Antibody variants against an acyl carrier protein

The target is an acyl carrier protein from the Terrabacteria group: MIFEKVSQMIASKFNVAADTLTPETLLKEDLNIDSLESVELIMELEETFSLSVKDQDMATLKTVGDIVNYITSHANKRA

The starting antibody Fv, with its heavy (H:) and light (L:) chains each numbered sequentially: VH: EVQLQQSGAELVKPGASVKLSCTASGFTFKYYLIHWVKQRPEKGLEWIGRIFPKIGTTKYDPKFQDKATITADTSSNTAYLQLSSLTSEDTAVYYCAGSETFFLLYWGQGTTLTVSS VL: DIQMTQSPASLSASVGETVTITCRASGNIYGGLAWYQQKQGKSPQLLVYNADVLGDGVPSRFSGSGSGTQYSLKINSLQPEDFGSYYCQHFSAYGTTFGGGTKLEIK

Predicted structure:
């Protein structure tokens, strides 16, 4: 499950309870993840899911659900 | 295999309420957003709202906020749509649909609701 | 509050033709758009998500494109099974909106 993996990664990295995360959870406003932390999260996502996040796409990743959506469309191409 | 099985057709009188169900199998239900969609022939598809069953949080189209109530029971892998104060405009097919994110990957077969005197 | 304008409302075409259906959003939706096919008497089925990603098992003759406020679904070399209704959907964390639909009929 992509959502579960992403949620556990965020919970571990930012010390939040995974069971409070929803697809609608806002990274900045709800979790207080700042710009540097966002870059660090994206780098970990790239490594974990063997994908490359385009610079123009980084601003579209505002919620946990946005991240899951991005992984769904990009990671499965690598099989 | 992921499947969404909806309850059977309903014939109800104006002013009543109805509760439609959508039971999931073949996946971890609590981690999916479950959406409800209304379809009248002349109006196409209308999004009613969605629920995240793990926590029970919901979001509705403003047009349905006073008409619809979405709930879920994770122990039975079932989402529900309750419609109140039924009128002829509520006559439609109602679909549940879901995925791990905001688009609608899996769809139920639809439940026909007829509101008639 | 994003509104979706889908066109055309209906379209007649012959098997083998190429057709394009469009959706215009009232504001930038950043590729948060899906396309669904609904055959008569059946549930909708996902064709495209994230504007241009084909769903699993969807034939390659379908393609999505677009950015900003303008998005399209293209169907190359229409097959008999492609006739039916098509809907776009803007999706986001804040809500979702369907386009008005396009009925694709055999000429």
């Amino acid at each position: 499950m992509i959502f579960e993996k992403v949620s556990q990664m965020i919970a571990s990295k930012f010390n939040v309870a995974a069971d409070t995360l929803t697809p609608e959870t806002l990274l900045k406003e709800d979790l207080n993840i700042d710009s540097l932390e966002s870059v660090e999260l994206i780098m970990e996502l790239e490594e974990t899911f063997s994908l490359s996040v385009k610079d123009q796409d980084m601003a579209t990743l505002k919620t946990v659900g946005d991240i899951v959506n991005y992984i769904t469309s990009h990671a499965n191409k690598r099989a | 295999e992921v499947q969404l099985q909806q309850s059977g057709a309903e014939l109800v009188k104006p002013g009543a309420s109805v509760k439609l169900s959508c039971t999931a199998s073949g996946f971890t239900f609590k981690y999916y957003l479950i959406h409800w969609v209304k379809q009248r022939p002349e109006k196409g598809l209308e999004w009613i709202g969605r629920i995240f069953p793990k926590i029970g949080t919901t979001k509705y189209d403003p047009k349905f906020q006073d008409k619809a109530t979405i709930t879920a029971d994770t122990s039975s892998n079932t989402a529900y749509l309750q419609l109140s104060s039924l009128t002829s405009e509520d006559t439609a097919v109602y679909y549940c649909a879901g995925s791990e994110t905001f688009f609608l990957l899996y769809w139920g077969q639809g439940t026909t609701l007829t509101v008639s005197s | 509050d994003i509104q979706m304008t889908q066109s055309p409302a209906s379209l007649s075409a012959s098997v083998g033709e190429t057709v394009t259906i469009t959706c215009r959003a009232s504001g930038n939706i950043y590729g948060g758009l899906a396309w669904y096919q609904q055959k008569q008497g059946k549930s909708p089925q996902l064709l495209v998500y994230n504007a241009d990603v084909l769903g699993d098992g969807v034939p390659s003759r379908f393609s999505g494109s677009g950015s900003g406020t303008q998005y399209s679904l293209k169907i190359n070399s229409l097959q008999p099974e492609d006739f039916g209704s098509y809907y776009c959907q803007h999706f986001s964390a804040y809500g979702t909106t369907f386009g008005g639909g396009t009925k694709l009929e055999i000429k």

All structures and binding outcomes here are computer predictions, not measurements.

1. What happens with L:Y94N, which replaces a CDR-L3 tyrosine that only grazes the target's L26? (Target residues carry no prefix.) Predicted binding is essentially unchanged, so the starting design remains the baseline. The asparagine finds no lasting contact with the target, and the ring it replaces was probably contributing little.

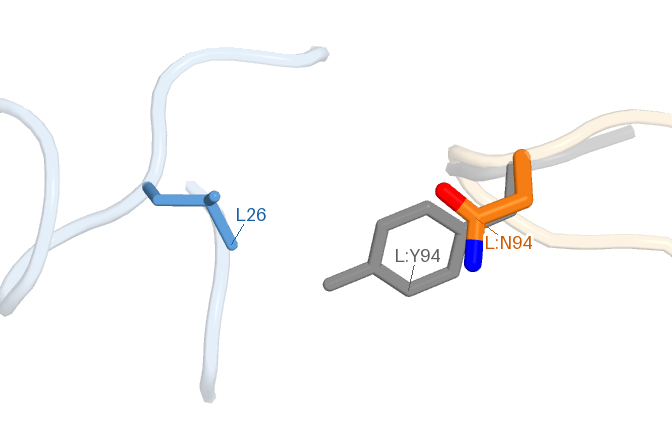
L:Y94N near the target's L26, with the old side chain in gray, the new one in orange and target residues in blue. The close-ups each come from a single predicted structure, whose polar contacts are dashed; the description keeps to bonds found in a majority of the models.

2. In CDR-H2, H:I55 rests against T20 and T22. What does H:I55N do there? This replacement is expected to reduce affinity and is not kept. The variant yields no reliable bound structure, so its contacts cannot be read. Asparagine is close to isoleucine in size but polar, which suggests that this spot prefers a nonpolar surface.

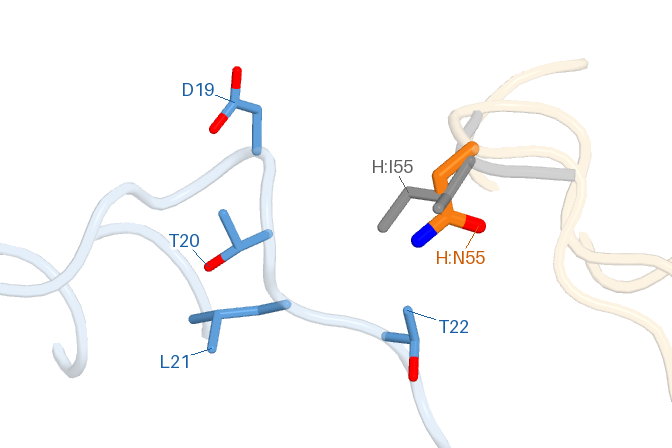
H:I55N with target residues D19, T20, L21 and T22.

3. H:F52 in CDR-H2 lies against F3, T22 and P23, while H:T101 in CDR-H3 hydrogen-bonds to the backbone of G65 and touches N69. How does the antibody fare with H:F52T and H:T101G together? The pair is predicted to impair binding, and the baseline stands. The antibody can no longer be placed with confidence. One replacement removes a ring from a largely nonpolar patch, and the other removes a hydroxyl and may loosen the loop. Either could be responsible.

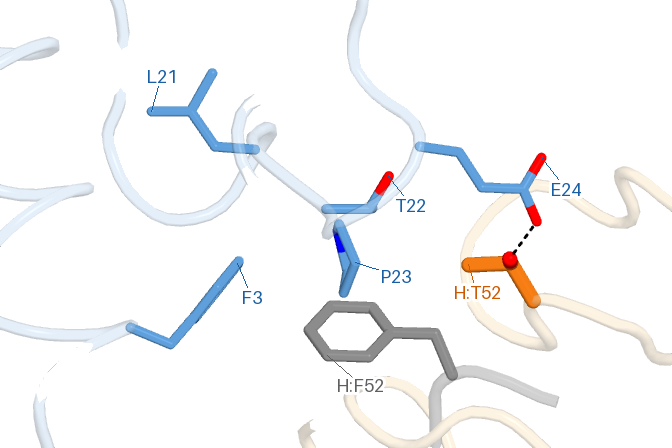
H:F52T with target residues F3, L21, T22, P23 and E24.

4. What if H:T101, with its bond to G65 and its contact with N69, is replaced alone, as H:T101Y? Reduced affinity is expected, and the threonine stays. No dependable binding geometry emerges. Tyrosine also has a hydroxyl, but carries it at the end of a long, rigid side chain, which may not fit where the loop runs close to the target's helix.

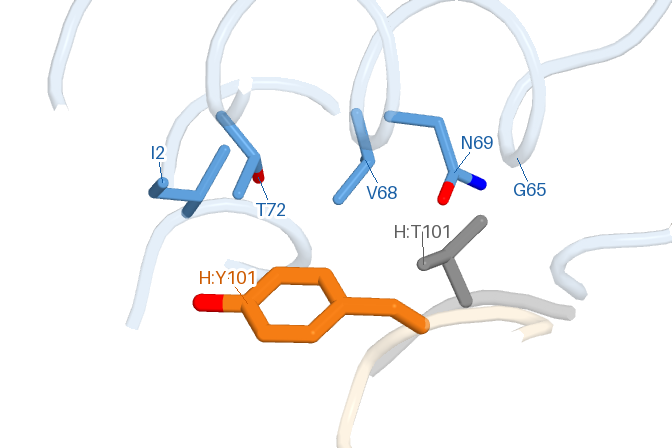
H:T101Y with target residues I2, G65, V68, N69 and T72.

5. The framework residue L:Y49 leans on T72 and S73 of that same helix. What follows from L:Y49T? The replacement is predicted to improve binding, and this variant becomes the baseline. The threonine only brushes N69 and S73, but H:F103 in CDR-H3 now reaches N69. A plausible reading is that removing the bulky ring lets the neighboring loop settle against the helix.

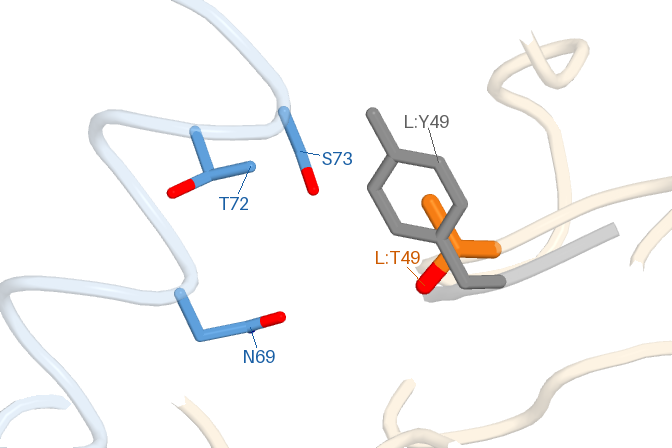
L:Y49T with target residues N69, T72 and S73.

6. H:Y31 in CDR-H1 covers M1, F3 and E4 at the target's N-terminus, and L:N50 in CDR-L2 hydrogen-bonds to N69 and S73. What is the effect of combining H:Y31N with L:N50T? Together they are expected to reduce affinity sharply, and neither is carried forward. The modelled complex is too uncertain to inspect. Losing the ring over the N-terminus and shortening the polar side chain at the helix could both matter, and this variant cannot separate them.

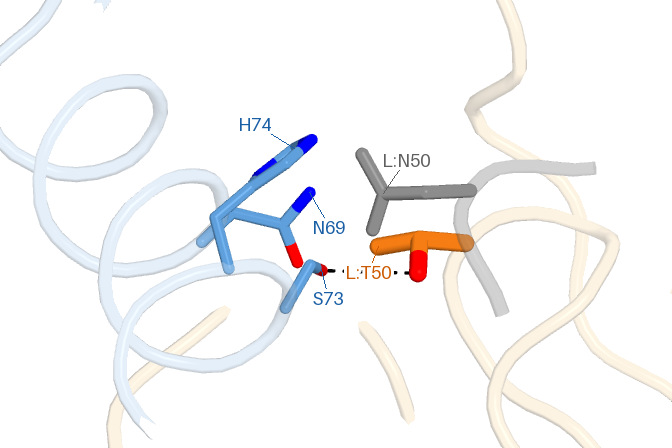
L:N50T with target residues N69, S73 and H74.

7. In CDR-H3, H:E100 lies against M1 and accepts hydrogen bonds from the backbone of I2 and F3. How does H:E100S compare? It is predicted to impair binding severely and is set aside. No trustworthy complex results, but the chemistry offers a likely reason. I2 and F3 begin a helix, where backbone NH groups lack partners and welcome a negative charge. Glutamate can cap that end, whereas serine is neutral and probably too short.

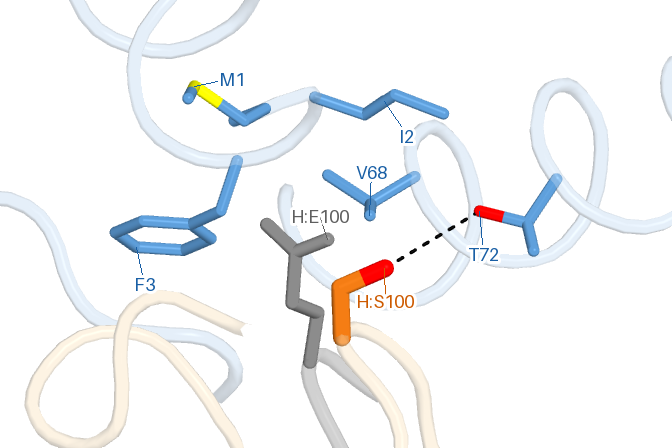
H:E100S with target residues M1, I2, F3, V68 and T72.

8. Back at H:I55, which touches T20 and T22, what comes of H:I55V? This replacement is expected to enhance affinity and joins the baseline. Valine keeps the contact with T22 and gives up T20, while across the interface L:D56 gains a salt bridge to K77. Taken with the asparagine result, this suggests a preference for a compact nonpolar side chain. The local contacts alone do not explain why one carbon fewer helps.

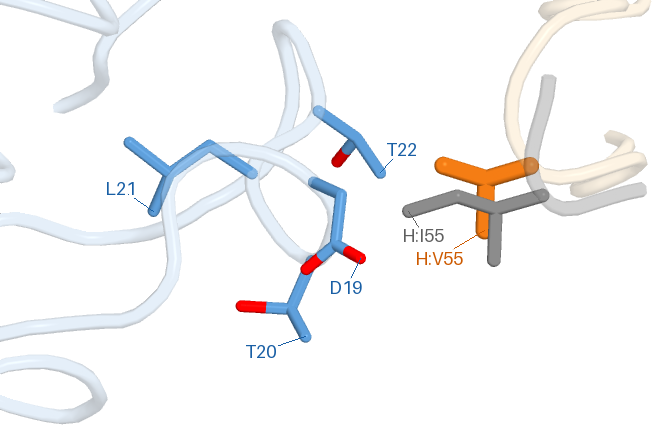
H:I55V with target residues D19, T20, L21 and T22.

9. H:R50 in CDR-H2 forms a salt bridge with E24. Where does H:R50N leave the design? Predicted binding is impaired, so the arginine is retained. Asparagine hardly reaches E24. Elsewhere, H:T101 trades its bond to G65 for contact with V68, L:A93 meets E24 and T63, and the bridge from L:D56 to K77 disappears. These new contacts apparently cannot make up for losing a long, positive partner for the target's glutamate.

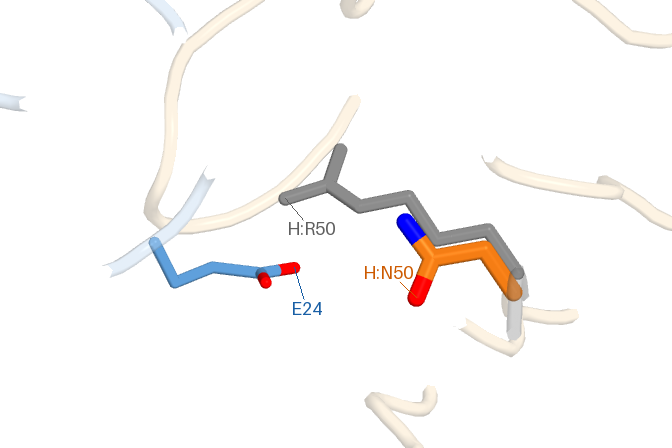
H:R50N with the target's E24.

10. Next to E24 is P23, against which H:L33 of CDR-H1 sits. What does H:L33T bring? The variant is expected to reduce affinity greatly and is dropped. Threonine makes only glancing contact with P23. H:T101 again exchanges G65 for V68, L:A93 touches T63, and L:V53 leaves S73. Proline presents a nonpolar ring, and a shorter, more polar neighbor probably leaves it poorly covered, with effects that spread across the interface.

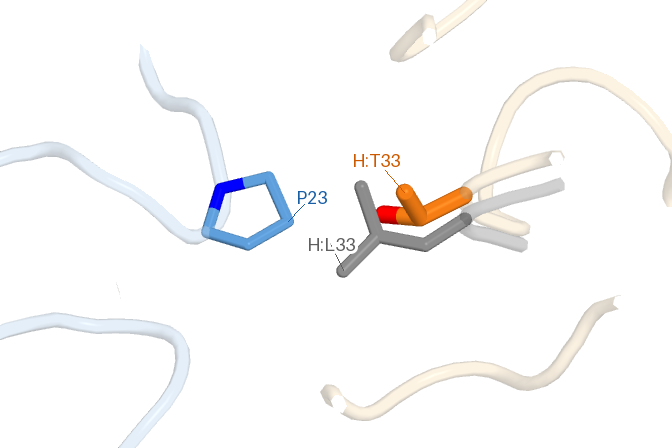
H:L33T with the target's P23.

11. L:Y30 in CDR-L1 just skims T60. Does L:Y30F, which removes its hydroxyl, make a difference? Expected affinity stays about level, and the baseline is unchanged. Phenylalanine touches T60 just as lightly, so the hydroxyl seems unimportant. The salt bridge between L:D56 and K77 is lost without evident cost, which argues against giving that bridge much weight.

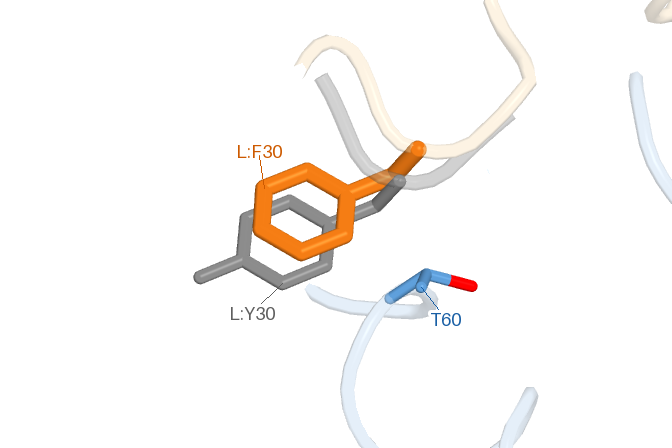
L:Y30F with the target's T60.

12. L:N50 hydrogen-bonds to N69 and S73. What happens when L:N50Y puts a ring in its place? Binding is predicted to improve, making this variant the new baseline. The tyrosine lies along N69, Y70, S73 and H74. CDR-H3 adjusts too: H:T101 gives up its bond to G65 and meets T72, while H:F102 presses on N69 and bonds to it through its own backbone. L:V53 loses S73 and L:F91 loses N69. Broad coverage of the helix, together with the resettled loop, seems to outweigh the lost hydrogen bonds.

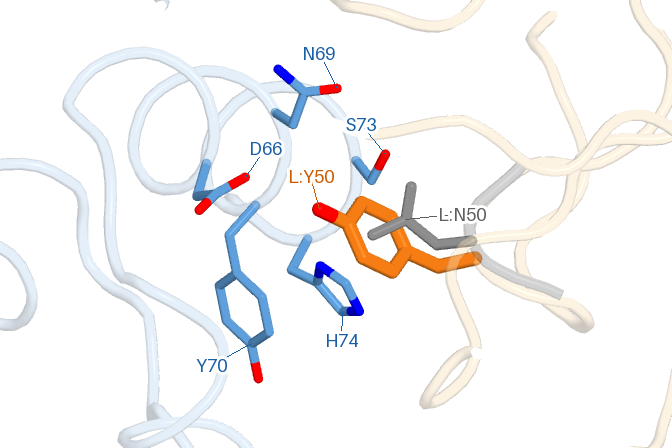
L:N50Y with target residues D66, N69, Y70, S73 and H74.

13. In this baseline L:Y30 rests on T60. How does L:Y30D, with its small acidic side chain, perform? No clear change in binding is predicted, and the tyrosine stays. Aspartate still touches T60, although H:Y31 loses a hydrogen bond to E4 and L:A93 loses contact with T63. Since tyrosine, phenylalanine and aspartate serve about equally, this position appears to be a tolerant edge of the interface.

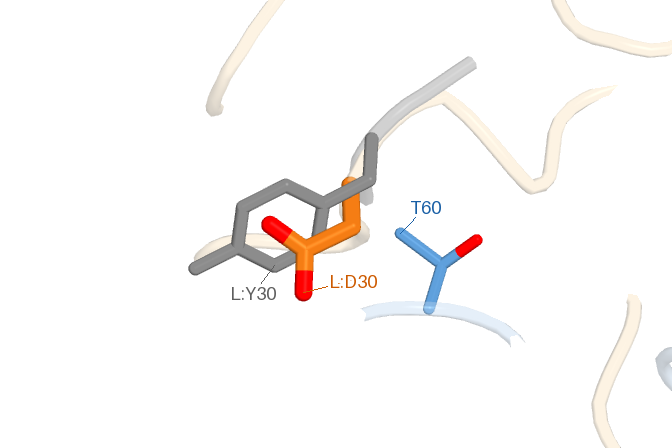
L:Y30D with the target's T60.

14. H:Y31 now lies against F3 and E4, with a hydrogen bond to the latter, and L:Y94 still only grazes L26. What do H:Y31F and L:Y94E do together? The pair is expected to enhance affinity, and both replacements enter the baseline. H:F31 covers M1, F3 and E4 without the hydrogen bond, L:E94 has no persistent target contact, and L:A93 loses T63. A more hydrophobic ring may suit M1 and F3, but the glutamate could act indirectly, so neither replacement can be given the credit alone.

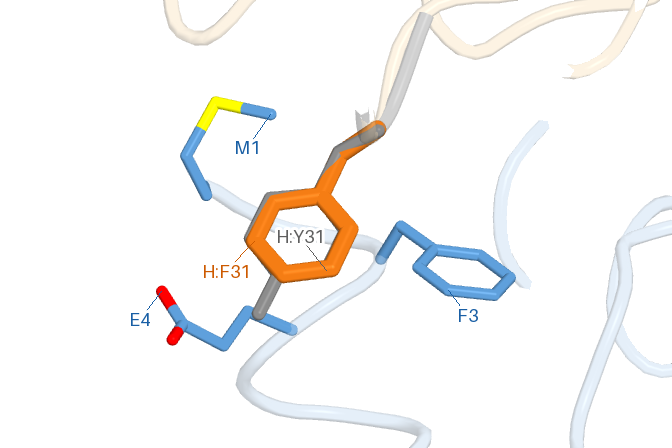
H:Y31F with target residues M1, F3 and E4.

15. L:Y50 spans N69, Y70, S73 and H74. What is the result of L:Y50T? A large reduction in affinity is expected, and the baseline holds. Threonine hydrogen-bonds to N69 and S73, as asparagine did, and the earlier arrangement returns: H:T101 regains G65 and leaves T72, L:F91 regains N69, and H:F102 loses its hold on N69. Both small polar residues can make these bonds, yet both rank below tyrosine, so the ring's coverage is probably what counts.

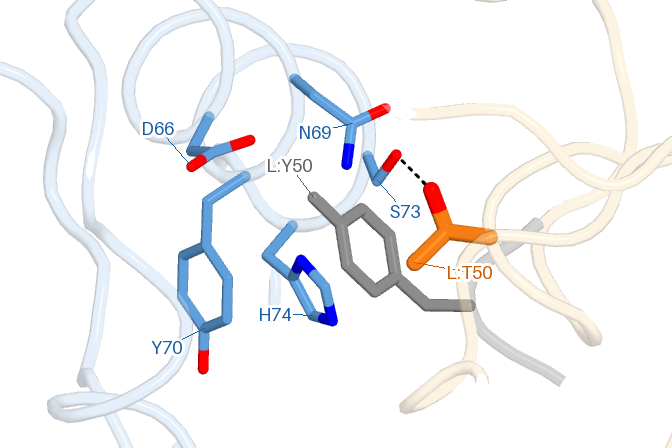
L:Y50T with target residues D66, N69, Y70, S73 and H74.

16. H:K54 in CDR-H2 lies against D19, and L:Y30 against T60. What comes of pairing H:K54G with L:Y30D? Predicted binding is much the same, and neither replacement is adopted. Glycine makes no stable contact, while aspartate keeps T60. Because L:Y30D was neutral on its own earlier, the lysine also looks dispensable, despite having an oppositely charged neighbor on the target.

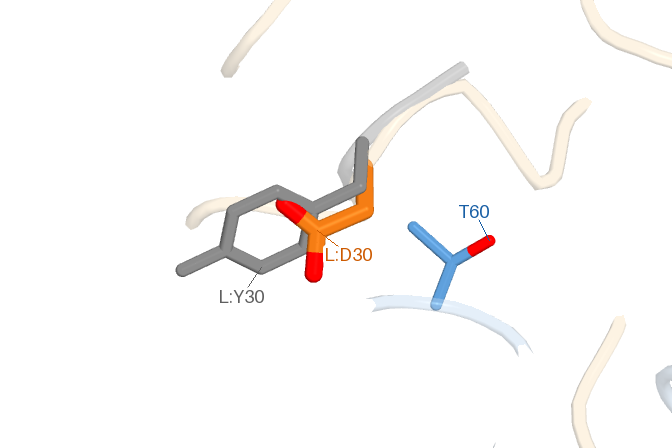
L:Y30D with the target's T60.

The best design overall is variant 14, which carries H:Y31F, H:I55V, L:Y49T, L:N50Y and L:Y94E. It is predicted to bind far better than the starting antibody, though its modelled interface is only moderately certain.

Its sequence is: VH: EVQLQQSGAELVKPGASVKLSCTASGFTFKFYLIHWVKQRPEKGLEWIGRIFPKVGTTKYDPKFQDKATITADTSSNTAYLQLSSLTSEDTAVYYCAGSETFFLLYWGQGTTLTVSS VL: DIQMTQSPASLSASVGETVTITCRASGNIYGGLAWYQQKQGKSPQLLVTYADVLGDGVPSRFSGSGSGTQYSLKINSLQPEDFGSYYCQHFSAEGTTFGGGTKLEIK

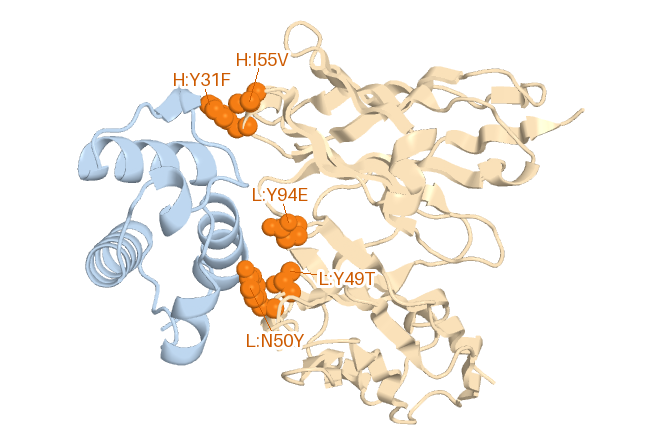
The whole final complex, with the target in pale blue, the antibody in pale orange and the side chains that differ from the start as orange spheres.

The predictions favor a binder that holds the target's N-terminus, the loop from T22 to E24, and the helix from G65 to H74. At the N-terminus, they favor the glutamate H:E100 capping the backbone of I2 and F3. An aromatic ring at H:31 over M1 and F3 also fits the results, although that position was only changed alongside others.

On the loop, they favor nonpolar cover for P23 from H:L33, a compact valine at H:55 against T22, and the positive charge of H:R50 opposite E24. H:F52 and H:F102 also lie against P23, but neither was tested alone.

Along the helix, they favor a broad tyrosine at L:50, with threonine rather than tyrosine at both L:49 and H:101. In the best design, L:T49 hydrogen-bonds to S73, and H:T101, H:F102 and H:F103 gather around N69. L:30 and probably H:54 allow more freedom, and L:94 needs no direct contact.

The changes to avoid, by these predictions, are polar replacements at H:33 or H:55, short neutral residues in place of H:E100 or H:R50, a bulky ring at H:101, and a small polar residue at L:50, even one that forms hydrogen bonds.